Mutations in a minibinder designed against a DUF892 family protein

The chemical problem at this site was to cover a mostly helical surface on which leucine and phenylalanine side chains lay among charged and polar groups. Nonpolar patches favor burial, whereas charges are costly to shield from water without a partner. The target was a DUF892 family protein from an Acetobacteraceae bacterium, possibly a single domain of it. All structures were modeled, and every effect on binding is a prediction rather than a measurement.

Target sequence: MTEKTEANTNKNETKALMAKLSAVLERAYAKASLAYEKALKTKNLLERVYQLDQAEKGLSQAFLRLAQAASKDLPSQEVEAQFKPKMEQLKETLHHARKIAIKTLDRGPLKTLFETAFEQKEREALEQLCLLFVLNTEVKNDLIKAFDAADESAFQTALERI

Starting binder, 81 residues: EEEEEEEEAVEELMERFEEFVDNNPFLSEEKKEEMKERMKRLASFVKKASGGKNKKDALAILSLIFFLFQLRVLEEELDFL

Co-folded model of the target and the binder:
Amino acid sequence: MTEKTEANTNKNETKALMAKLSAVLERAYAKASLAYEKALKTKNLLERVYQLDQAEKGLSQAFLRLAQAASKDLPSQEVEAQFKPKMEQLKETLHHARKIAIKTLDRGPLKTLFETAFEQKEREALEQLCLLFVLNTEVKNDLIKAFDAADESAFQTALERI
Amino acid sequence: EEEEEEEEAVEELMERFEEFVDNNPFLSEEKKEEMKERMKRLASFVKKASGGKNKKDALAILSLIFFLFQLRVLEEELDFL
Repeated sequence: MTEKTEANTNKNETKALMAKLSAVLERAYAKASLAYEKALKTKNLLERVYQLDQAEKGLSQAFLRLAQAASKDLPSQEVEAQFKPKMEQLKETLHHARKIAIKTLDRGPLKTLFETAFEQKEREALEQLCLLFVLNTEVKNDLIKAFDAADESAFQTALERI
Repeated sequence: EEEEEEEEAVEELMERFEEFVDNNPFLSEEKKEEMKERMKRLASFVKKASGGKNKKDALAILSLIFFLFQLRVLEEELDFL
């Protein structure tokens, strides 16, 4: 009797937590999508950055609630199965947000940063710029290879594909 | 005055990034310091690469860099979970 009552209580608490997380994740995704669409329409760079910052705050809050739930309730088989798909949904949302954010920056200023890193032999800066702004692994590898070879022509060719 | 105003804006942005990192309860102190130092070095590079003449572009680029880095931090924490 007592064991079943305690088990049912834990199951209900898990369901409530998962429902709350689902609502938070859905709201964060909707807000981020709206903010990114507004950022794409905004010509003023500082206003564009402001819209991206607002989107990040929603996603950060969603992440914190997810992390708290995971740390409080270590996964049982059932909780892990339900929780894992929501984690993957959030990862997909973050990946989509990164693609949108990269497209909000004018290519000229971005290319200038890569070119300066090449000219001044700043390998760490190039690696960080690639990590943040280059989604295609082949392009990243081509940039690093051209940098290490001091091959400006190959570097510029790869830079056009970012 | 314009140059000084833009420099203050960059410093404010760095302070907000540091607050983001410091307020994350799931990052180790070692990881927090690593992320802050990497961002300081990248910000220094972006300021140098801008040459001081297009500071508004540099501020927008740094803000976007901070945003992208924050997304990466969140992705790493999700992988940990």

Each mutant was made from, and compared with, the best design up to that point, called the parent. Mutated positions always belong to the binder.

1. Pro25 to Met changed a loop residue that only grazed target Leu64. The mutant came out level with the parent in the prediction and was not kept. Methionine lay against target Ala67, a small contact that apparently added little.

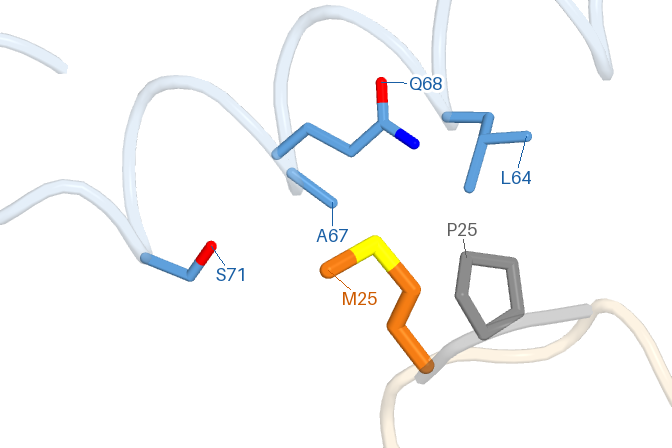
Pro25 to Met near target Leu64 and Ala67, with the old side chain gray, the new one orange and target residues blue. Throughout, dashed lines are the polar contacts of just the one model drawn; some don't hold up in repeat predictions, and the text doesn't count them.

2. Phe26 to Trp, Leu68 to Met, Glu75 to Pro and Asp79 to Glu were combined. On the target, Phe26 had touched Ala67, and Leu68 had met Arg98, Ile102, Leu132 and Phe133; Glu75 and Asp79 had formed salt bridges with target Arg98 and Lys91, respectively. The mutant came out far behind in the prediction. Tryptophan reached more surface, but methionine lost target Ile102 and Phe133, and both salt bridges disappeared. Proline, which lacks a backbone amide hydrogen, may also have disturbed the binder's third helix.

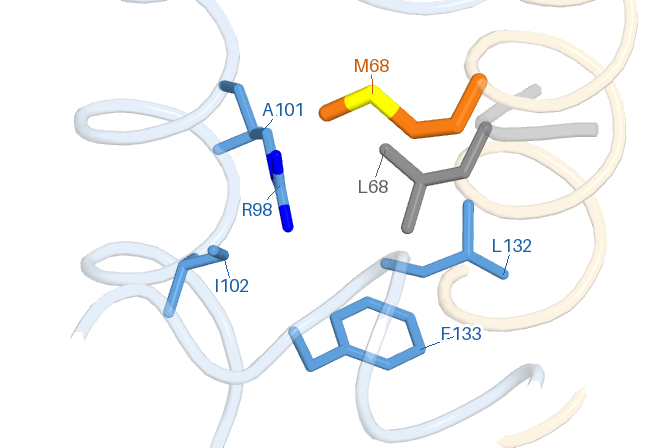
Leu68 to Met among target Arg98, Ile102, Leu132 and Phe133.

3. Ala60 to Leu enlarged a third-helix residue that rested on target Leu45. In the prediction this mutant came out ahead, and it became the parent. Leucine kept that contact and added target Leu46 and Leu105, probably filling nonpolar space that a methyl group could not reach.

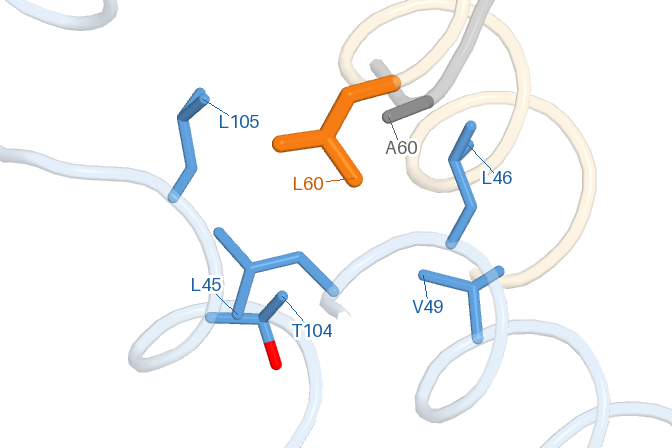
Ala60 to Leu beside target Leu45, Leu46 and Leu105.

4. Pro25 to Met was made in the new parent, where the proline sat against target Leu64. The mutant came out behind in the prediction. Methionine touched the same residue, so the contacts did not explain the result. In neither background had this mutation offered a predicted benefit.

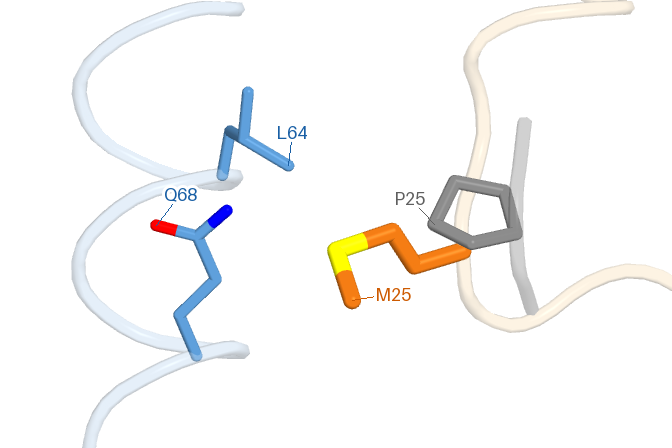
Pro25 to Met near target Leu64 and Gln68.

5. Leu60 to Val and Ile61 to Tyr altered neighbors that together covered target Leu45, Leu46, Leu105, Pro109 and Leu113. The prediction placed the pair far behind the parent. Tyrosine added contacts, including a hydrogen bond to the backbone of target Asp106, but valine reached only target Leu45, and binder Leu64 lost target Val49 and Ala101. The shorter valine, the bulkier ring or both may have spoiled the fit.

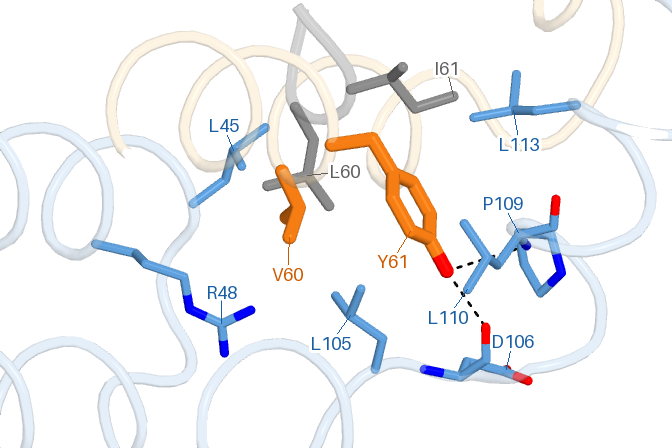
Leu60 to Val and Ile61 to Tyr near target Leu45, Leu105, Asp106 and Pro109.

6. Phe26 to Leu removed a loop ring that lay on target Leu64 and Ala67. Mutant and parent came out about even in the prediction, and phenylalanine stayed. Leucine retained only target Leu64, suggesting that a smaller nonpolar group could serve here.

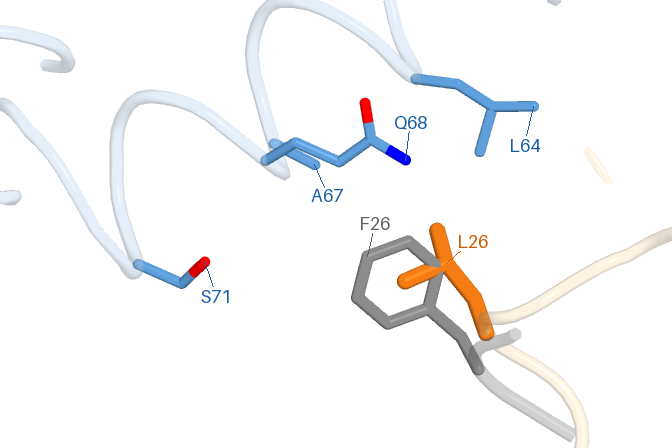
Phe26 to Leu beside target Leu64 and Ala67.

7. Leu64 to Val, Leu68 to Val, Glu77 to Gly and Leu81 to Thr shortened side chains along the third helix and the tail. Leu64 had touched target Val49, Ala101, Thr104 and Leu105, and Leu68 the patch around target Phe133; Glu77 and Leu81 had both met target Phe63, with Leu81 extending to target Met87. This mutant came out far behind in the prediction. Each replacement made less contact, with the valines losing target Val49 and Phe133, among others. Reduced burial was a likely cause, and valine and glycine also favor helices less than the residues they replaced.

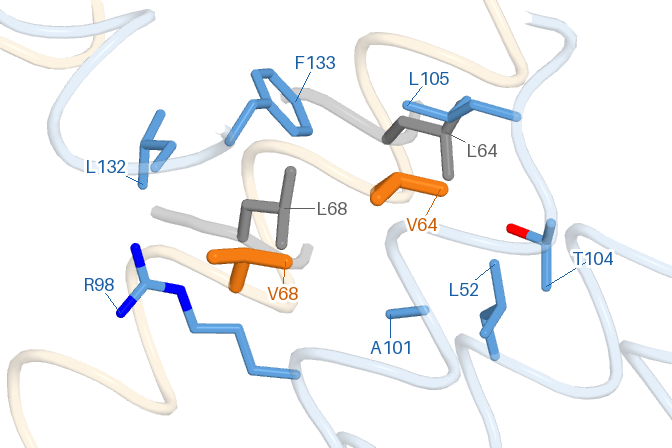
Leu64 to Val and Leu68 to Val facing target Ala101, Leu105, Leu132 and Phe133.

8. Lys53 to Met and Leu74 to Phe were made together. Lys53, in a loop, had no stable partner, while Leu74, in the third helix, touched target Ser60, Phe63 and Leu94. The mutant came out ahead in the prediction, and both mutations were carried forward. Methionine settled against target Pro109 and Thr112, and the ring added target Leu64 and Leu90 to the earlier contacts. Both plausibly buried more nonpolar surface, though their contributions were not separated.

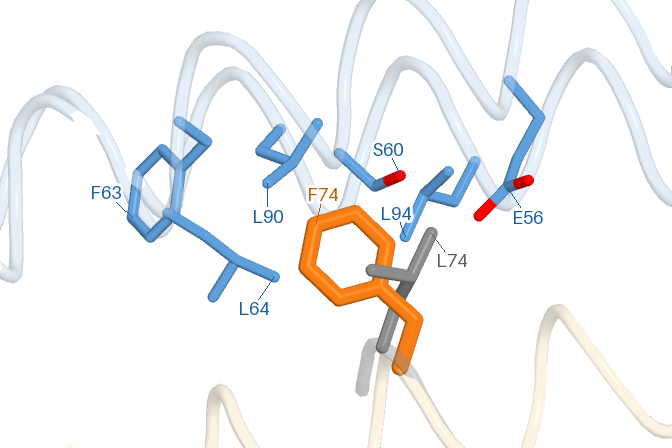
Leu74 to Phe among target Phe63, Leu64, Leu90 and Leu94.

9. Phe26 to Thr, Ile61 to Leu, Phe74 to Met and Glu77 to Leu came next. Phe26 had covered target Leu64, Ala67 and Gln68, Ile61 had met target Leu105, Pro109 and Leu113, Phe74 had occupied the patch around target Phe63, and Glu77 had brushed target Leu64. The combination came out behind in the prediction. Leu61 kept the same partners and Leu77 reached target Ala67, but threonine held only that alanine, and methionine exchanged target Leu64 and Leu90 for Leu59. Losing the two rings may have outweighed the additions.

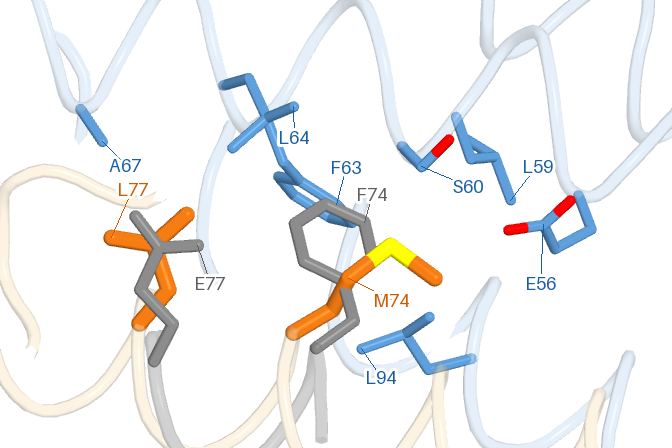
Phe74 to Met and Glu77 to Leu near target Phe63, Leu64, Ala67 and Leu94.

10. Gly52 to Lys added a side chain at the end of the second helix, where glycine made no lasting contact. The prediction left this mutant level with the parent, and it was set aside. Lysine touched target Thr112, hydrogen-bonded to target Thr116 and formed a salt bridge with target Glu119, while binder Lys48 paired with target Glu122. Such polar contacts may only have repaid the cost of displacing water.

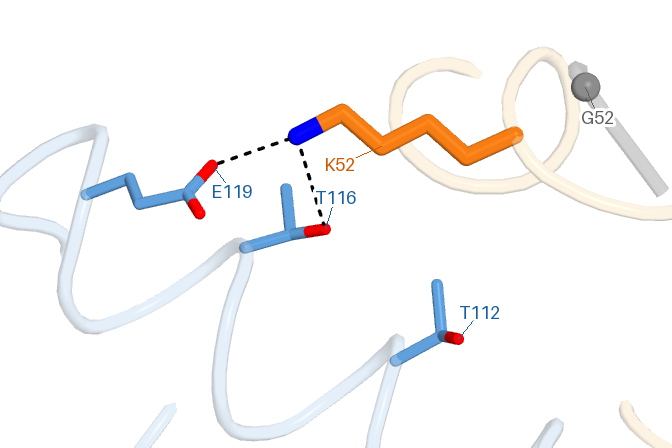
Gly52 to Lys beside target Thr112, Thr116 and Glu119.

11. Phe26 to Trp, Arg38 to Ala, Leu42 to Asn and Phe67 to Tyr spanned a loop and two helices. Phe26 had lain around target Ala67, Arg38 had hydrogen-bonded to target Gln128, Leu42 had leaned on that same glutamine, and Phe67 had met target Leu52, Asp53, Glu56 and Ala101. The mutant came out far behind in the prediction. No reliable binding arrangement emerged, so new contacts could not be assigned. Weakening the hold around target Gln128 was one possible cause.

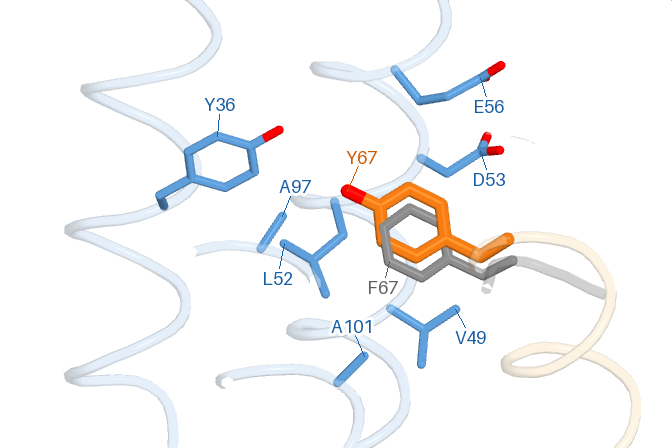
Phe67 to Tyr near target Leu52, Asp53, Glu56 and Ala101.

12. Phe20 to Tyr, Gly52 to Lys, Leu71 to Met and Glu77 to Ala were combined. Phe20, in the first helix, had skimmed target Glu56, Lys57 and Ser60; Gly52 had no partner, Leu71 touched target Glu56 and Arg98, and Glu77 grazed target Leu64. The mutant came out ahead in the prediction and became the parent. Tyrosine lay against target Glu56 and Lys57 and hydrogen-bonded to the glutamate. Lysine repeated its earlier contacts, methionine kept leucine's partners, and alanine made no persistent contact. Since Lys52 alone had made no difference, the other mutations probably mattered, with the tyrosine hydroxyl a plausible but unisolated contributor.

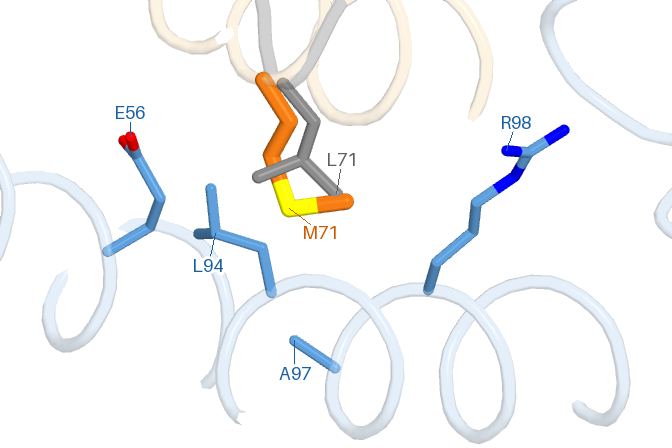
Leu71 to Met beside target Glu56 and Arg98.

13. Phe26 to Asn, Leu68 to Val, Leu78 to Met and Leu81 to Ile replaced nonpolar interface residues. Phe26 had covered target Leu64, Ala67 and Gln68, Leu68 had met target Arg98, Leu132 and Phe133, and Leu78 and Leu81 had shared target Met87. In the prediction the mutant came out far behind. The binder shifted, asparagine scarcely reached the target, valine lost target Phe133, and Met78 left target Phe63 and Leu90. Binder Tyr20 also lost its hydrogen bond, suggesting that the disturbance spread beyond the mutated sites.

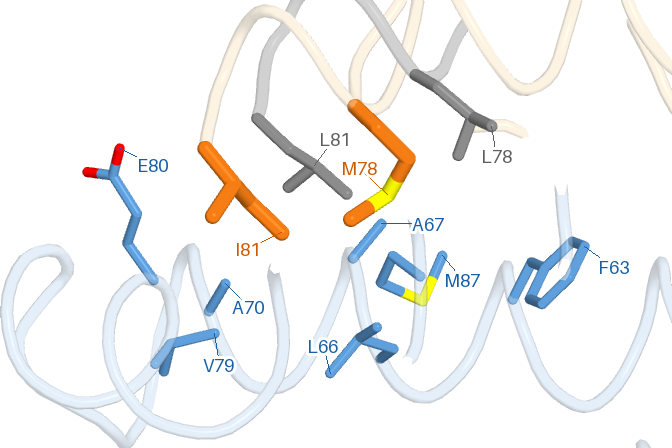
Leu78 to Met and Leu81 to Ile near target Phe63, Val79 and Met87.

14. Leu81 to Phe enlarged the last residue, which touched target Ala67 and Met87. The two designs came out about equal in the prediction, so leucine was retained. The ring traded target Met87 for Val79, apparently an even exchange of nonpolar contacts.

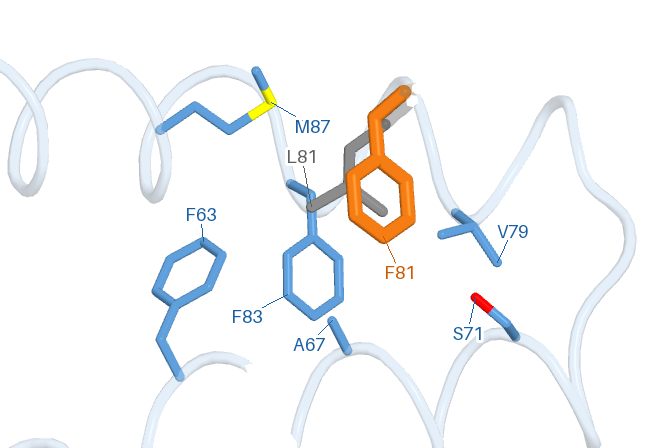
Leu81 to Phe near target Ala67, Val79 and Met87.

15. Arg41 to His, Leu42 to Ile, Met53 to Ile and Leu68 to Phe were made together. Arg41 had formed a salt bridge with target Glu124, Leu42 had met target Gln128, Met53 had rested on target Pro109 and Thr112, and Leu68 had touched target Arg98, Leu132 and Phe133. The prediction put this mutant far behind. Both isoleucines and the phenylalanine gained partners, but histidine replaced the salt bridge with a hydrogen bond to target Glu122. The binder shifted and its Phe26 lost target Leu64, so the local gains may have come at the expense of overall fit.

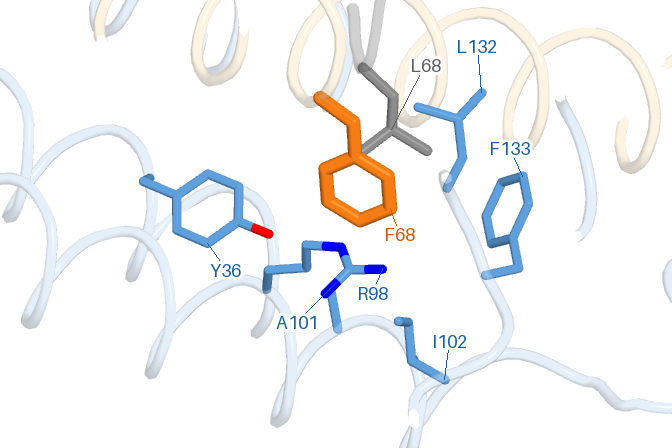
Leu68 to Phe among target Arg98, Ile102, Leu132 and Phe133.

16. Phe69 to Met changed a third-helix residue lying on target Leu132. This mutant came out level in the prediction and was not adopted. Methionine only brushed target Gln128 and Leu132, which suggested that the ring's contact contributed little.

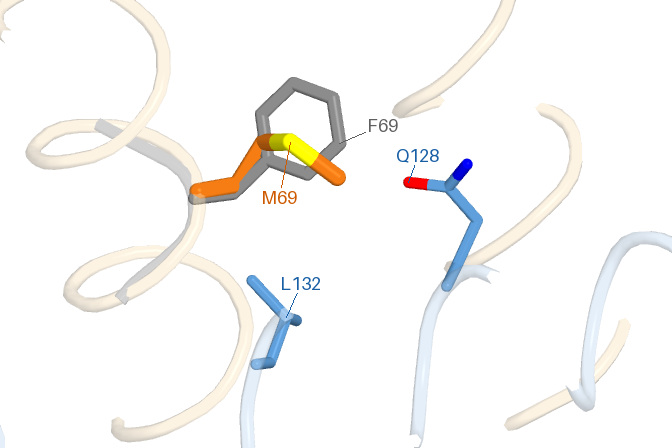
Phe69 to Met beside target Gln128 and Leu132.

17. Phe67 to Leu replaced the ring that met target Leu52, Asp53, Glu56 and Ala101. The prediction showed essentially no change, and the parent stood. Leucine kept target Leu52 and Asp53, while binder Gln70 moved against target Glu56, perhaps compensating for the smaller side chain.

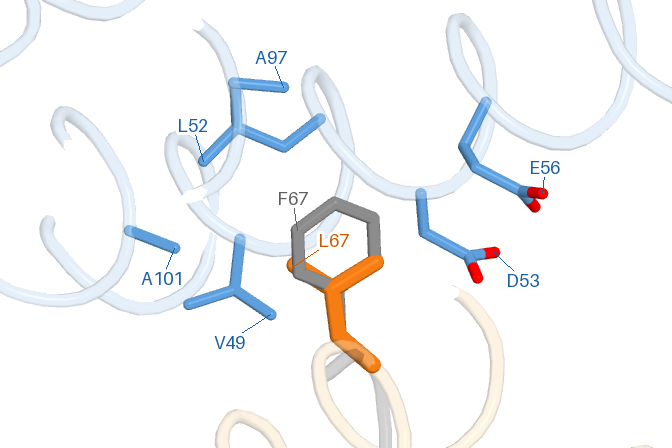
Phe67 to Leu near target Leu52, Asp53, Glu56 and Ala101.

Mutant 12 was the best design overall. It came out far ahead of the starting binder in the prediction, with a confidently modeled interface, and carried Phe20 to Tyr, Gly52 to Lys, Lys53 to Met, Ala60 to Leu, Leu71 to Met, Leu74 to Phe and Glu77 to Ala.

Final binder: EEEEEEEEAVEELMERFEEYVDNNPFLSEEKKEEMKERMKRLASFVKKASGKMNKKDALLILSLIFFLFQMRVFEEALDFL

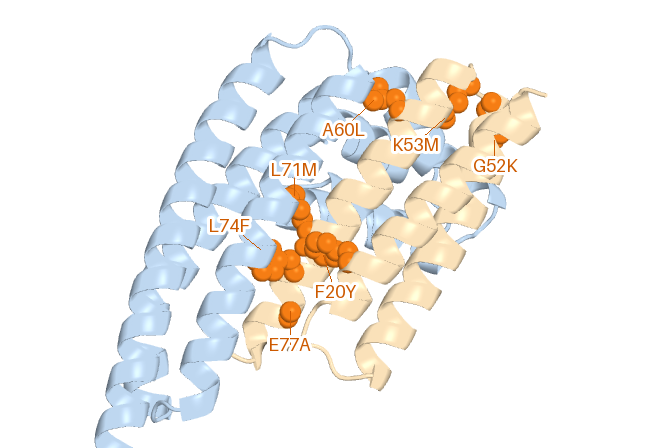
The final complex, with the target pale blue, the binder pale orange and side chains that differ from the start as orange spheres.

The predictions favored a continuous nonpolar face on the binder's third helix. The clearest preference was for leucine over alanine at position 60, against target Leu45, Leu46 and Leu105. Evidence from combined mutations supported keeping Ile61, Leu64 and Leu68 along the patch around target Leu105 and Phe133, with Phe74 and Leu78 at target Phe63 and Leu90 and Met53 at target Pro109. Binder Phe45 anchored the second helix near target Ala117 but was never varied.

Among polar groups, the favored design paired binder Tyr20 with target Glu56, binder Arg38 with target Gln128 and binder Arg41 with target Glu124, although none was tested alone. Binder positions 26, 67, 69 and 81 each tolerated another sizable nonpolar residue. The predictions disfavored combinations that put valine at 60, 64 or 68, a small polar residue at 26, or proline in the third helix. They also argued against adding bulk or contacts for their own sake, particularly where the change displaced the rest of the binder.